Side-chain substitutions in a nanobody designed against glycine cleavage system H protein

The target was the H protein of Gloeobacter violaceus, the lipoyl carrier of the glycine cleavage system. Its site comprised several strands, adjoining loops and a short stretch of helix.

Target sequence: MALEYPEELKYLDSHEYLRVEGDTVVVGVTSYAVDQLGDIVFVSLPEEGDRINRGDSFGSIESVKAVEELYAPLSGTVLSVNTVAVEDPALIGSDPYGDGWLIKVRLADPADELGETMTAEEYRERVEG

Starting nanobody (VHH) sequence: EVQLVESGGGLVQAGGSLRLSCAASGFGNNYLVMDWYRQAPGKQRVVVASIFKKGIIQYSNSVKGRFTISRDNAKNTVYLQMNSLKPEDTAVYYCAAVLGVRAGEYKTYWGQGTQVTVSS

This is the structural model for those sequences.
């Protein structure tokens, strides 16, 4: 089954995606990450109002195979957390780009806070070669 | 009904100060973040300062050290103290409130805007 990489998103080497919505970004894990992890059984996320810093871990995701760190693609303040996904981590695996989102972050300065990211084409090339 | 009404804009010389107010009603303390945005002629509306319900405050780099956002919960009013104003700060300033509407979903409400003009 071919993995999807929506063209409107931005991607990181650590396999997080960004959906940019003005000065707010939605962060989740890519279909590639889901495929590599397998069955997701637990996720640890920050709380609303927590500050996150670009390049630092903001949480972790656990599957039956592994525990991986979730890395902040940008600096900002957590606006909301997907508590449905925390309560039902399988949702992250079944709908990573939709209902399986993880956090929404408010940027203070979008021009300065967005770091280096990849397009869908660049990401696909990176992970599928 | 959610309402946001800005006031305090005007004409000021460079180096001067203004204090903007945003009178809020219809949501009390039930918000995620309140913001000040600005829109200069011919440009997109951009955030300049934000105050989150938990008290975290953020500023854009262009206003850090010069602008201060604050909230008076008793009056349901958000303020923007603007010091050391520059001609580049000339814009319509908008107050915004972001309210949660369901799990993970939010809606942004906007005021009418107030003009700030900084002369050389």
């Amino acid at each position: 089954m071919a993995l999807e990489y929506p063209e409107e998103l931005k991607y990181l080497d650590s396999h997080e995606y960004l959906r940019v919505e003005g000065d707010t970004v939605v962060v989740g894990v890519t279909s590639y990450a889901v495929d590599q992890l397998g069955d997701i059984v637990f996720v640890s996320l920050p709380e609303e109002g927590d500050r996150i810093n670009r390049g630092d871990s903001f949480g972790s995701i656990e599957s039956v195979k592994a525990v991986e760190e979730l890395y902040a693609p940008l600096s900002g303040t957590v606006l909301s957390v997907n508590t449905v996904a925390v309560e039902d981590p399988a949702l992250i695996g079944s709908d990573p780009y939709g209902d399986g989102w993880l956090i929404k972050v408010r940027l203070a300065d979008p021009a300065d806070e967005l770091g280096e990211t990849m397009t869908a084409e660049e990401y696909r090339e990176r992970v599928e070669g | 009904e959610v309402q946001l009404v800005e006031s305090g804009g005007g004409l000021v010389q460079a180096g001067g100060s203004l204090r903007l107010s945003c009178a809020a009603s219809g949501f009390g303390n039930n918000y995620l973040v309140m913001d000040w945005y600005r829109q200069a002629p011919g440009k997109q509306r951009v955030v300049v300062a934000s105050i989150f319900k938990k008290g975290i405050i953020q500023y854009s780099n262009s206003v850090k050290g010069r602008f201060t956002i604050s909230r008076d919960n008793a009056k349901n009013t958000v303020y923007l103290q603007m010091n050391s104003l520059k001609p580049e700060d000339t814009a319509v300033y908008y107050c915004a409130a972001v309210l949660g509407v369901r799990a993970g979903e939010y809606k942004t409400y906007w005021g009418q805007g107030t003009q700030v003009t900084v002369s050389s």

All structures and outcomes described here were predicted computationally, and none was measured. Numbering is sequential along each chain and follows no antibody scheme, and residues belong to the binder unless assigned to the target. Each mutant was compared with the parent sequence, the best design at that point.

1. V33Y enlarged a CDR1 valine that rested against target L79. When it was introduced, predicted binding declined sharply, and the substitution was dropped. No reliable complex emerged, possibly because the space beside target L79 could not accommodate an aromatic ring.

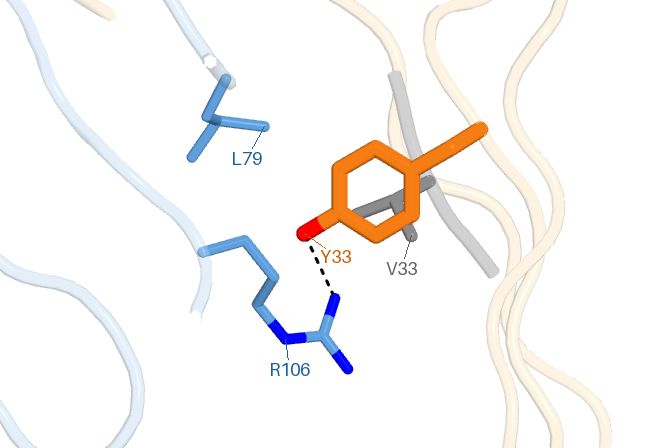
V33Y beside target L79 and R106, with the old side chain gray, the new one orange and target residues blue. The close-ups each come from a single predicted structure, whose polar contacts are dashed; some don't hold up in repeat predictions, and the text doesn't count them.

2. G104L/Y106R altered CDR3, where the G104 backbone hydrogen-bonded to target K104 and Y106 lay against target L79 and K104. The effect on predicted binding was strongly negative, and the pair was discarded. The binder could not be placed with confidence. Leucine may have strained the loop, or arginine repelled the target lysine, but the two effects were not separated.

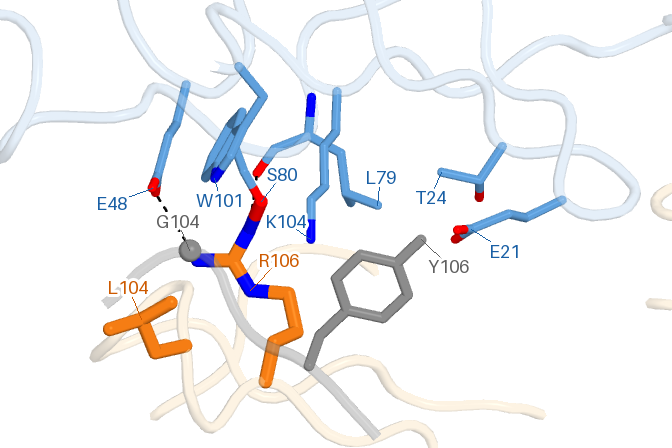
G104L/Y106R with nearby target residues, including L79, S80 and K104.

3. Q58A truncated a CDR2 glutamine that hydrogen-bonded to target R51 and T77 and touched target A108. What it did was reduce predicted binding, so Q58 stayed. Alanine only grazed target A108, and a new contact between that residue and framework V47 apparently did not make up for the lost hydrogen bonds.

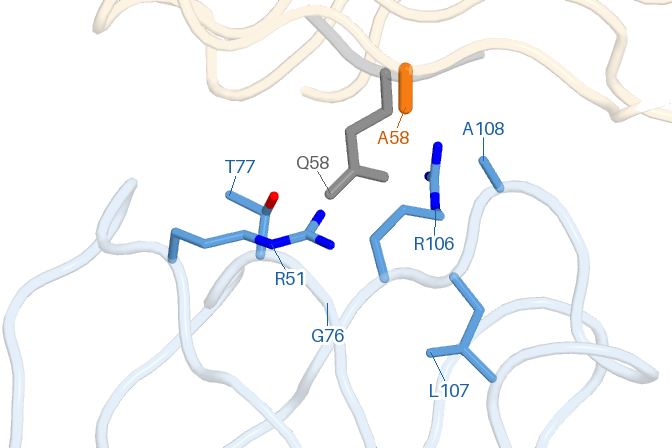
Q58A near target R51, T77 and A108.

4. Q58E placed a carboxylate where the same amide met target R51 and T77. When it was modeled, the complex was greatly destabilized, and the parent sequence stood. No dependable binding geometry was found. Since the two side chains are similar in size, the added charge or lost hydrogen-bond donor was the likely cause.

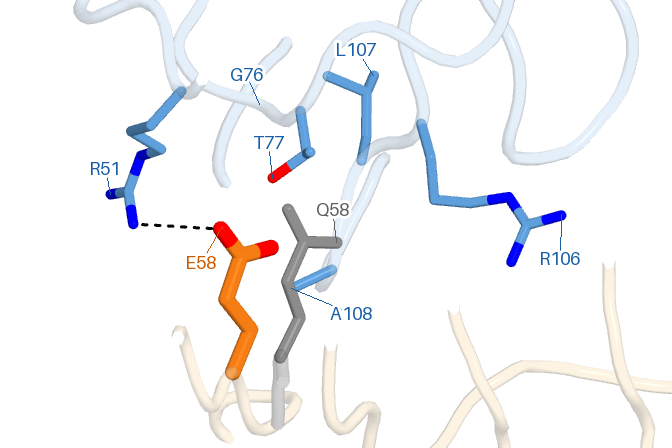
Q58E near target R51, T77, R106 and A108.

5. Y106E replaced the CDR3 ring lying on target L79 and K104 with an acid. Once it was introduced, predicted binding improved, and the mutant became the parent sequence. E106 packed against target K104, formed a salt bridge with it and hydrogen-bonded to target S80. These bonds seemingly outweighed losses in CDR2, where K54 gave up its salt bridge to target E47 and its packing against target E48, and I56 left target T77.

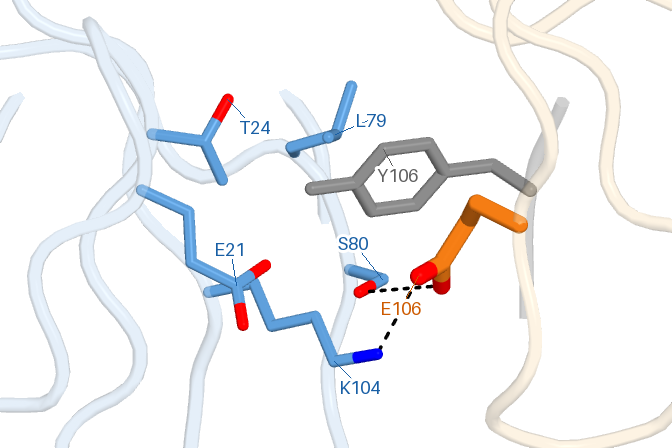
Y106E beside target L79, S80 and K104.

6. G100R added a long, basic side chain at a CDR3 position with no persistent target contact. Its effect on predicted binding was positive, and it was carried forward. R100 formed a salt bridge with target E48 and a hydrogen bond to target S80, suggesting that it extended the interface to partners beyond the reach of glycine.

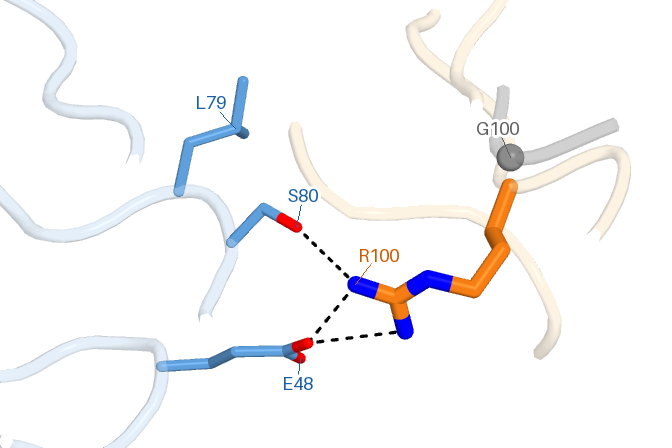
G100R beside target E48, L79 and S80.

7. V33Y/E106D enlarged the valine on target L79 and shortened the acid bonded to target S80 and K104. The pair reduced predicted binding severely and was not kept. No credible complex was obtained. V33Y had been similarly damaging alone, so the result said little about aspartate.

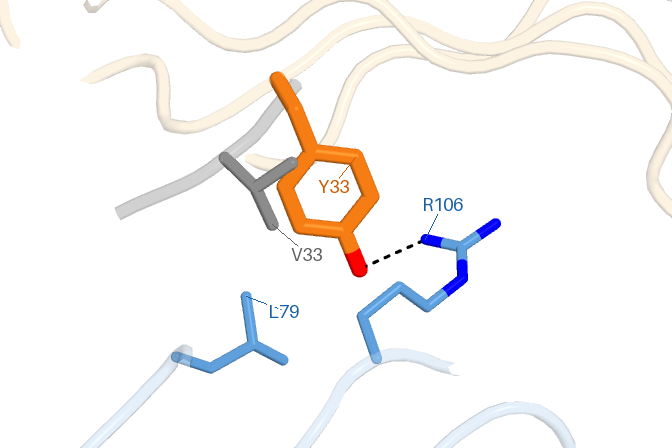
The V33Y substitution with target L79 and R106.

8. F52T exchanged a CDR2 ring, packed against target T77 and R106, for a small polar side chain. When it was modeled, the complex was strongly destabilized, and F52 was retained. The binder's placement became uncertain, probably because threonine could not cover the same surface.

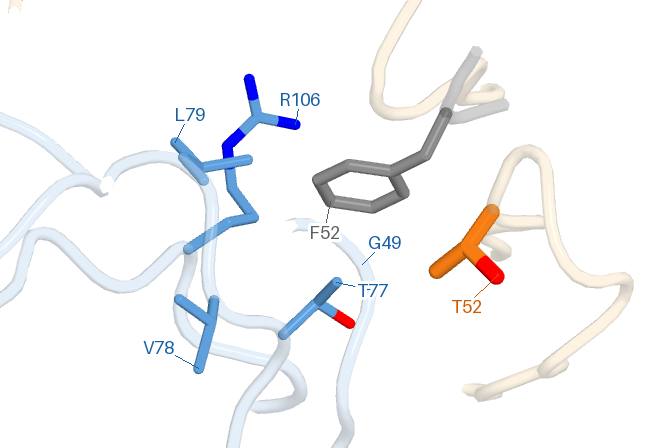
F52T near target T77, L79 and R106.

9. I56T/A103V changed a CDR2 isoleucine, by then resting on target G49, and a CDR3 alanine that brushed target V84. When both were introduced, predicted binding improved, and both entered the parent sequence. T56 hydrogen-bonded to the backbone of target G49 and lay against target R51 and T77, while V103 made hydrophobic contact with target V84. F52 also reached target L79, and K54 gained contact with target G49 and a salt bridge to target D50. Hydrogen bonds from K54 to target E48 and from R100 to target S80 were lost, as was a V47 contact with target D23. Either substitution could have supplied the gain.

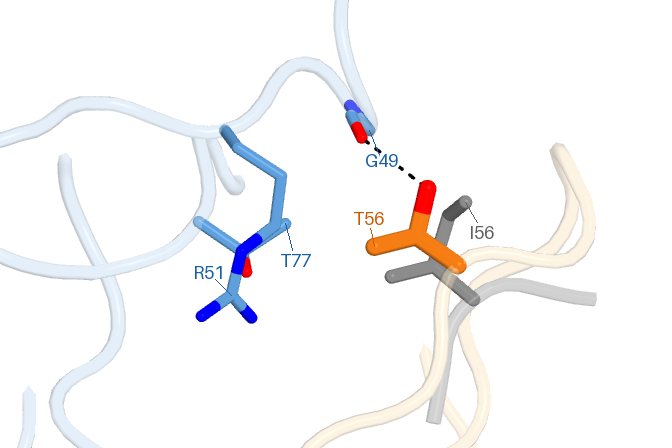
The I56T substitution with target G49, R51 and T77.

10. Q58E was tested in this new background, where the glutamine touched target A108 and hydrogen-bonded to target R51, T77 and the backbone of target R106. The effect on predicted binding was negative, and Q58 remained. E58 kept a bond to target T77 and formed a salt bridge with target R51, which also bonded to the I57 backbone. The contacts with target R106 and A108 disappeared, however, suggesting that the amide's ability to donate a hydrogen bond mattered more than charge pairing.

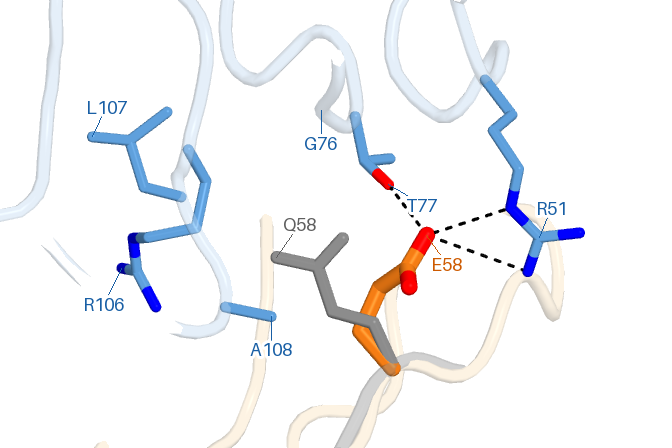
Q58E with target R51, T77, R106 and A108.

11. E105A removed a CDR3 acid that only skimmed target K104. It left predicted binding about as it was and was not adopted. Alanine made the same marginal contact, so this side chain probably contributed little.

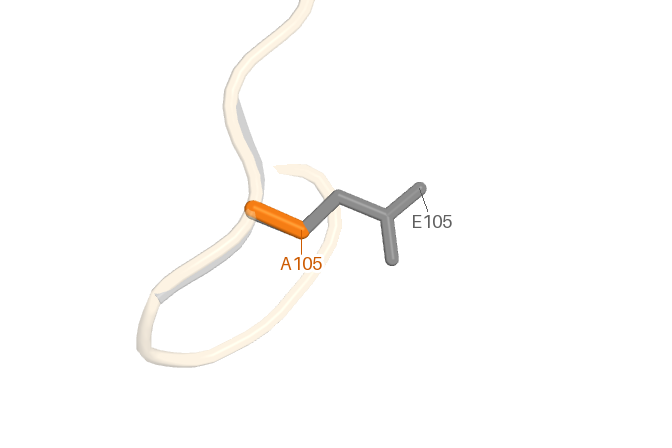
E105A, with no target residue close enough to be drawn.

12. F52M/T56W replaced the ring spanning target T77, L79 and R106, together with the threonine contacting target G49, R51 and T77. When the pair was modeled, the complex was severely destabilized, and neither substitution was kept. No trustworthy arrangement emerged, leaving lost aromatic packing and crowding by tryptophan both plausible.

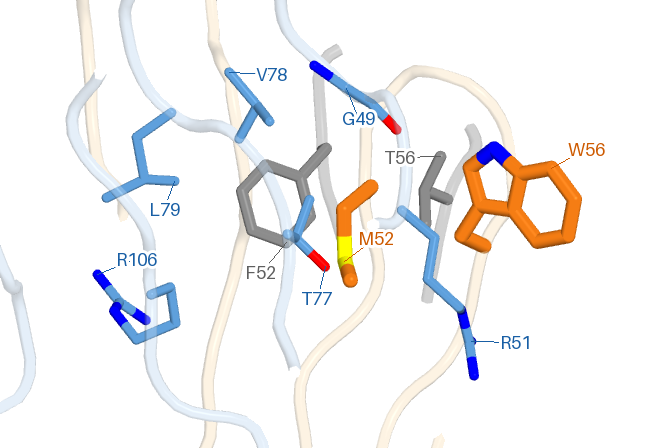
F52M/T56W near target G49, R51, T77, L79 and R106.

13. E106W put a bulky indole in place of the acid paired with target S80 and K104. On its introduction, predicted binding declined steeply, and E106 was retained. The binder had no well-defined position on the target. Tryptophan could not form the salt bridge, and its size may have added to the penalty.

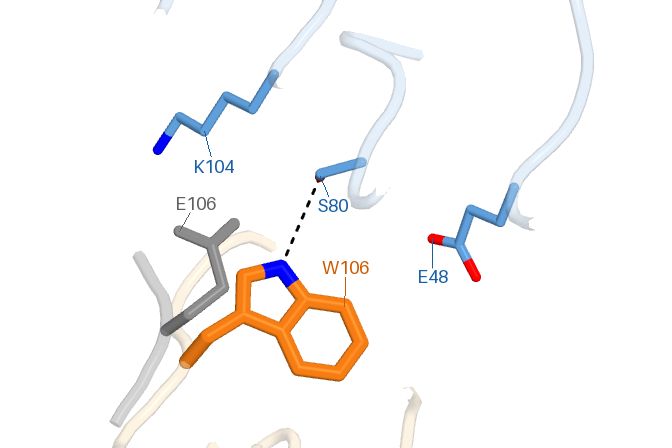
E106W near target E48, S80 and K104.

14. V103Q placed a polar side chain where valine lay against target V84. The effect on predicted binding was essentially neutral, and V103 stayed. Glutamine hydrogen-bonded to target T83 and the backbone of target V81, while T56 lost contact with target R51. Polar bonds apparently compensated for hydrophobic packing here.

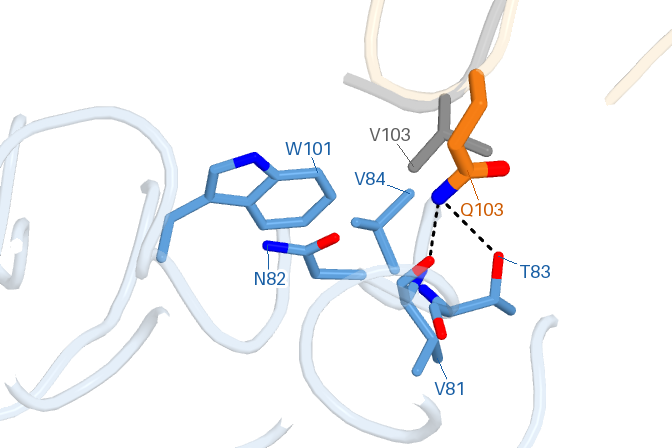
V103Q beside target V81, T83 and V84.

15. T56Y enlarged the threonine that bonded to the backbone of target G49 and touched target R51 and T77. It greatly reduced predicted binding and was set aside. Tyrosine still touched target R51 and T77 and hydrogen-bonded to the former, and K54 regained its bond to target E48. However, the bond to target G49 was lost, as was the packing of F52 on target L79 and of framework N61 on target D109. The large ring may have unseated its neighbors.

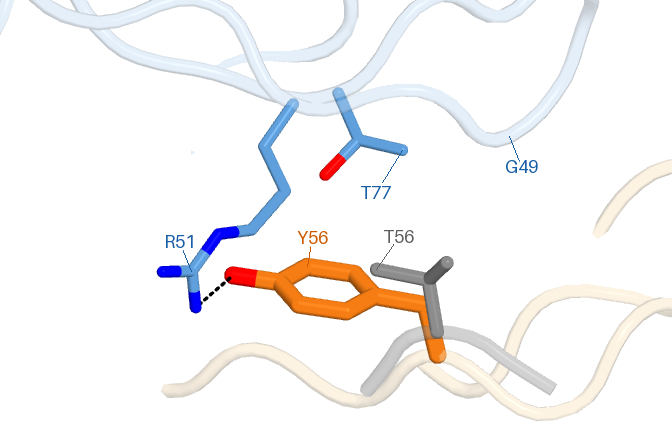
T56Y beside target G49, R51 and T77.

16. F52M alone substituted a flexible chain for the ring on target T77, L79 and R106. The modeled complex was strongly destabilized, and F52 was kept. Methionine contacted target G49, T77 and L79 but not target R106, while framework Y37 gained packing against target D23. Together with F52T, this suggested a need for a flat aromatic surface against the target arginine.

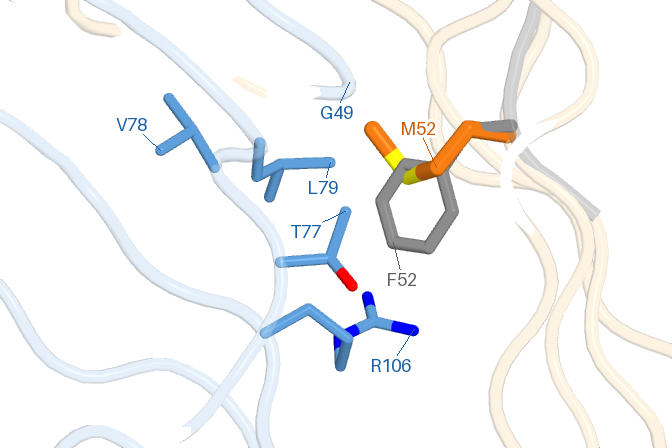
F52M beside target G49, T77, L79 and R106.

17. E106L exchanged the acid bonded to target S80 and K104 for an aliphatic side chain. When it was introduced, predicted binding declined sharply, and the parent sequence was unchanged. Leucine settled on target L79 and made neither polar bond. R100 regained its bond to target S80, but V103 left target V84. As with tyrosine and tryptophan, a hydrophobic side chain seemed a poor replacement for the salt bridge.

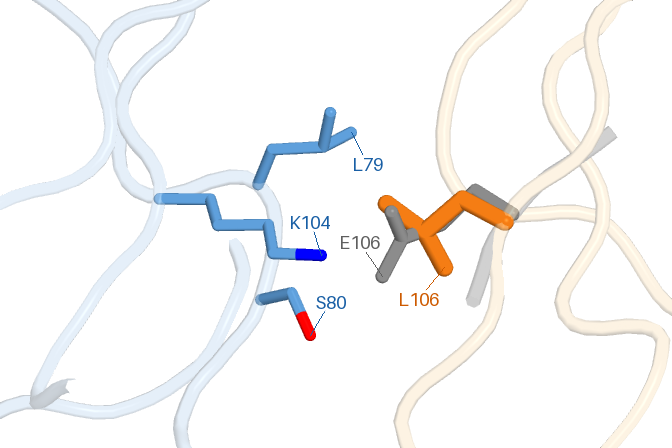
E106L beside target L79, S80 and K104.

The best design of the series carried I56T/G100R/A103V/Y106E. It had a confidently modeled interface and ranked far above the start in predicted binding.

Final sequence: EVQLVESGGGLVQAGGSLRLSCAASGFGNNYLVMDWYRQAPGKQRVVVASIFKKGTIQYSNSVKGRFTISRDNAKNTVYLQMNSLKPEDTAVYYCAAVLRVRVGEEKTYWGQGTQVTVSS

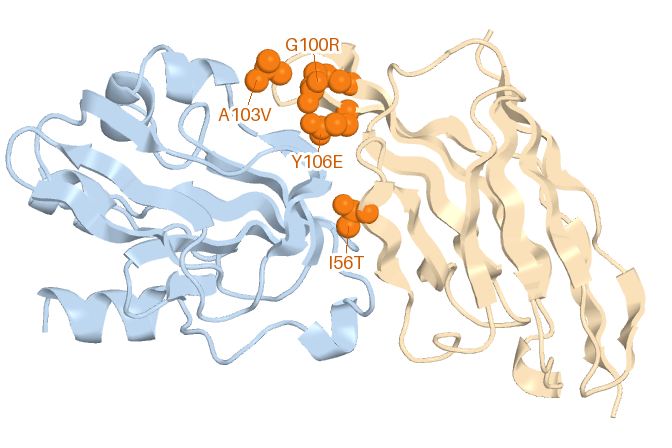
The final complex, with the target pale blue, the binder pale orange and the side chains that differ from the start shown as orange spheres.

Overall, the predictions favored a binder that covered target T77, L79 and R106 with compact V33 and aromatic F52, surrounded by matched polar groups. These were a neutral amide at position 58 for target R51, T77 and nearby backbone, glutamate at 106 for target S80 and K104, and arginine at 100 for target E48. L32 on target L79 and the D35 salt bridge to target R106 were present in both the starting and final designs but were never varied. Threonine at 56 and valine at 103 were favored as a pair, although position 103 also accepted glutamine, and position 105 tolerated alanine. The predictions argued against large rings at 33 or 56, removing the ring at 52, truncation or negative charge at 58, and hydrophobic side chains at 106.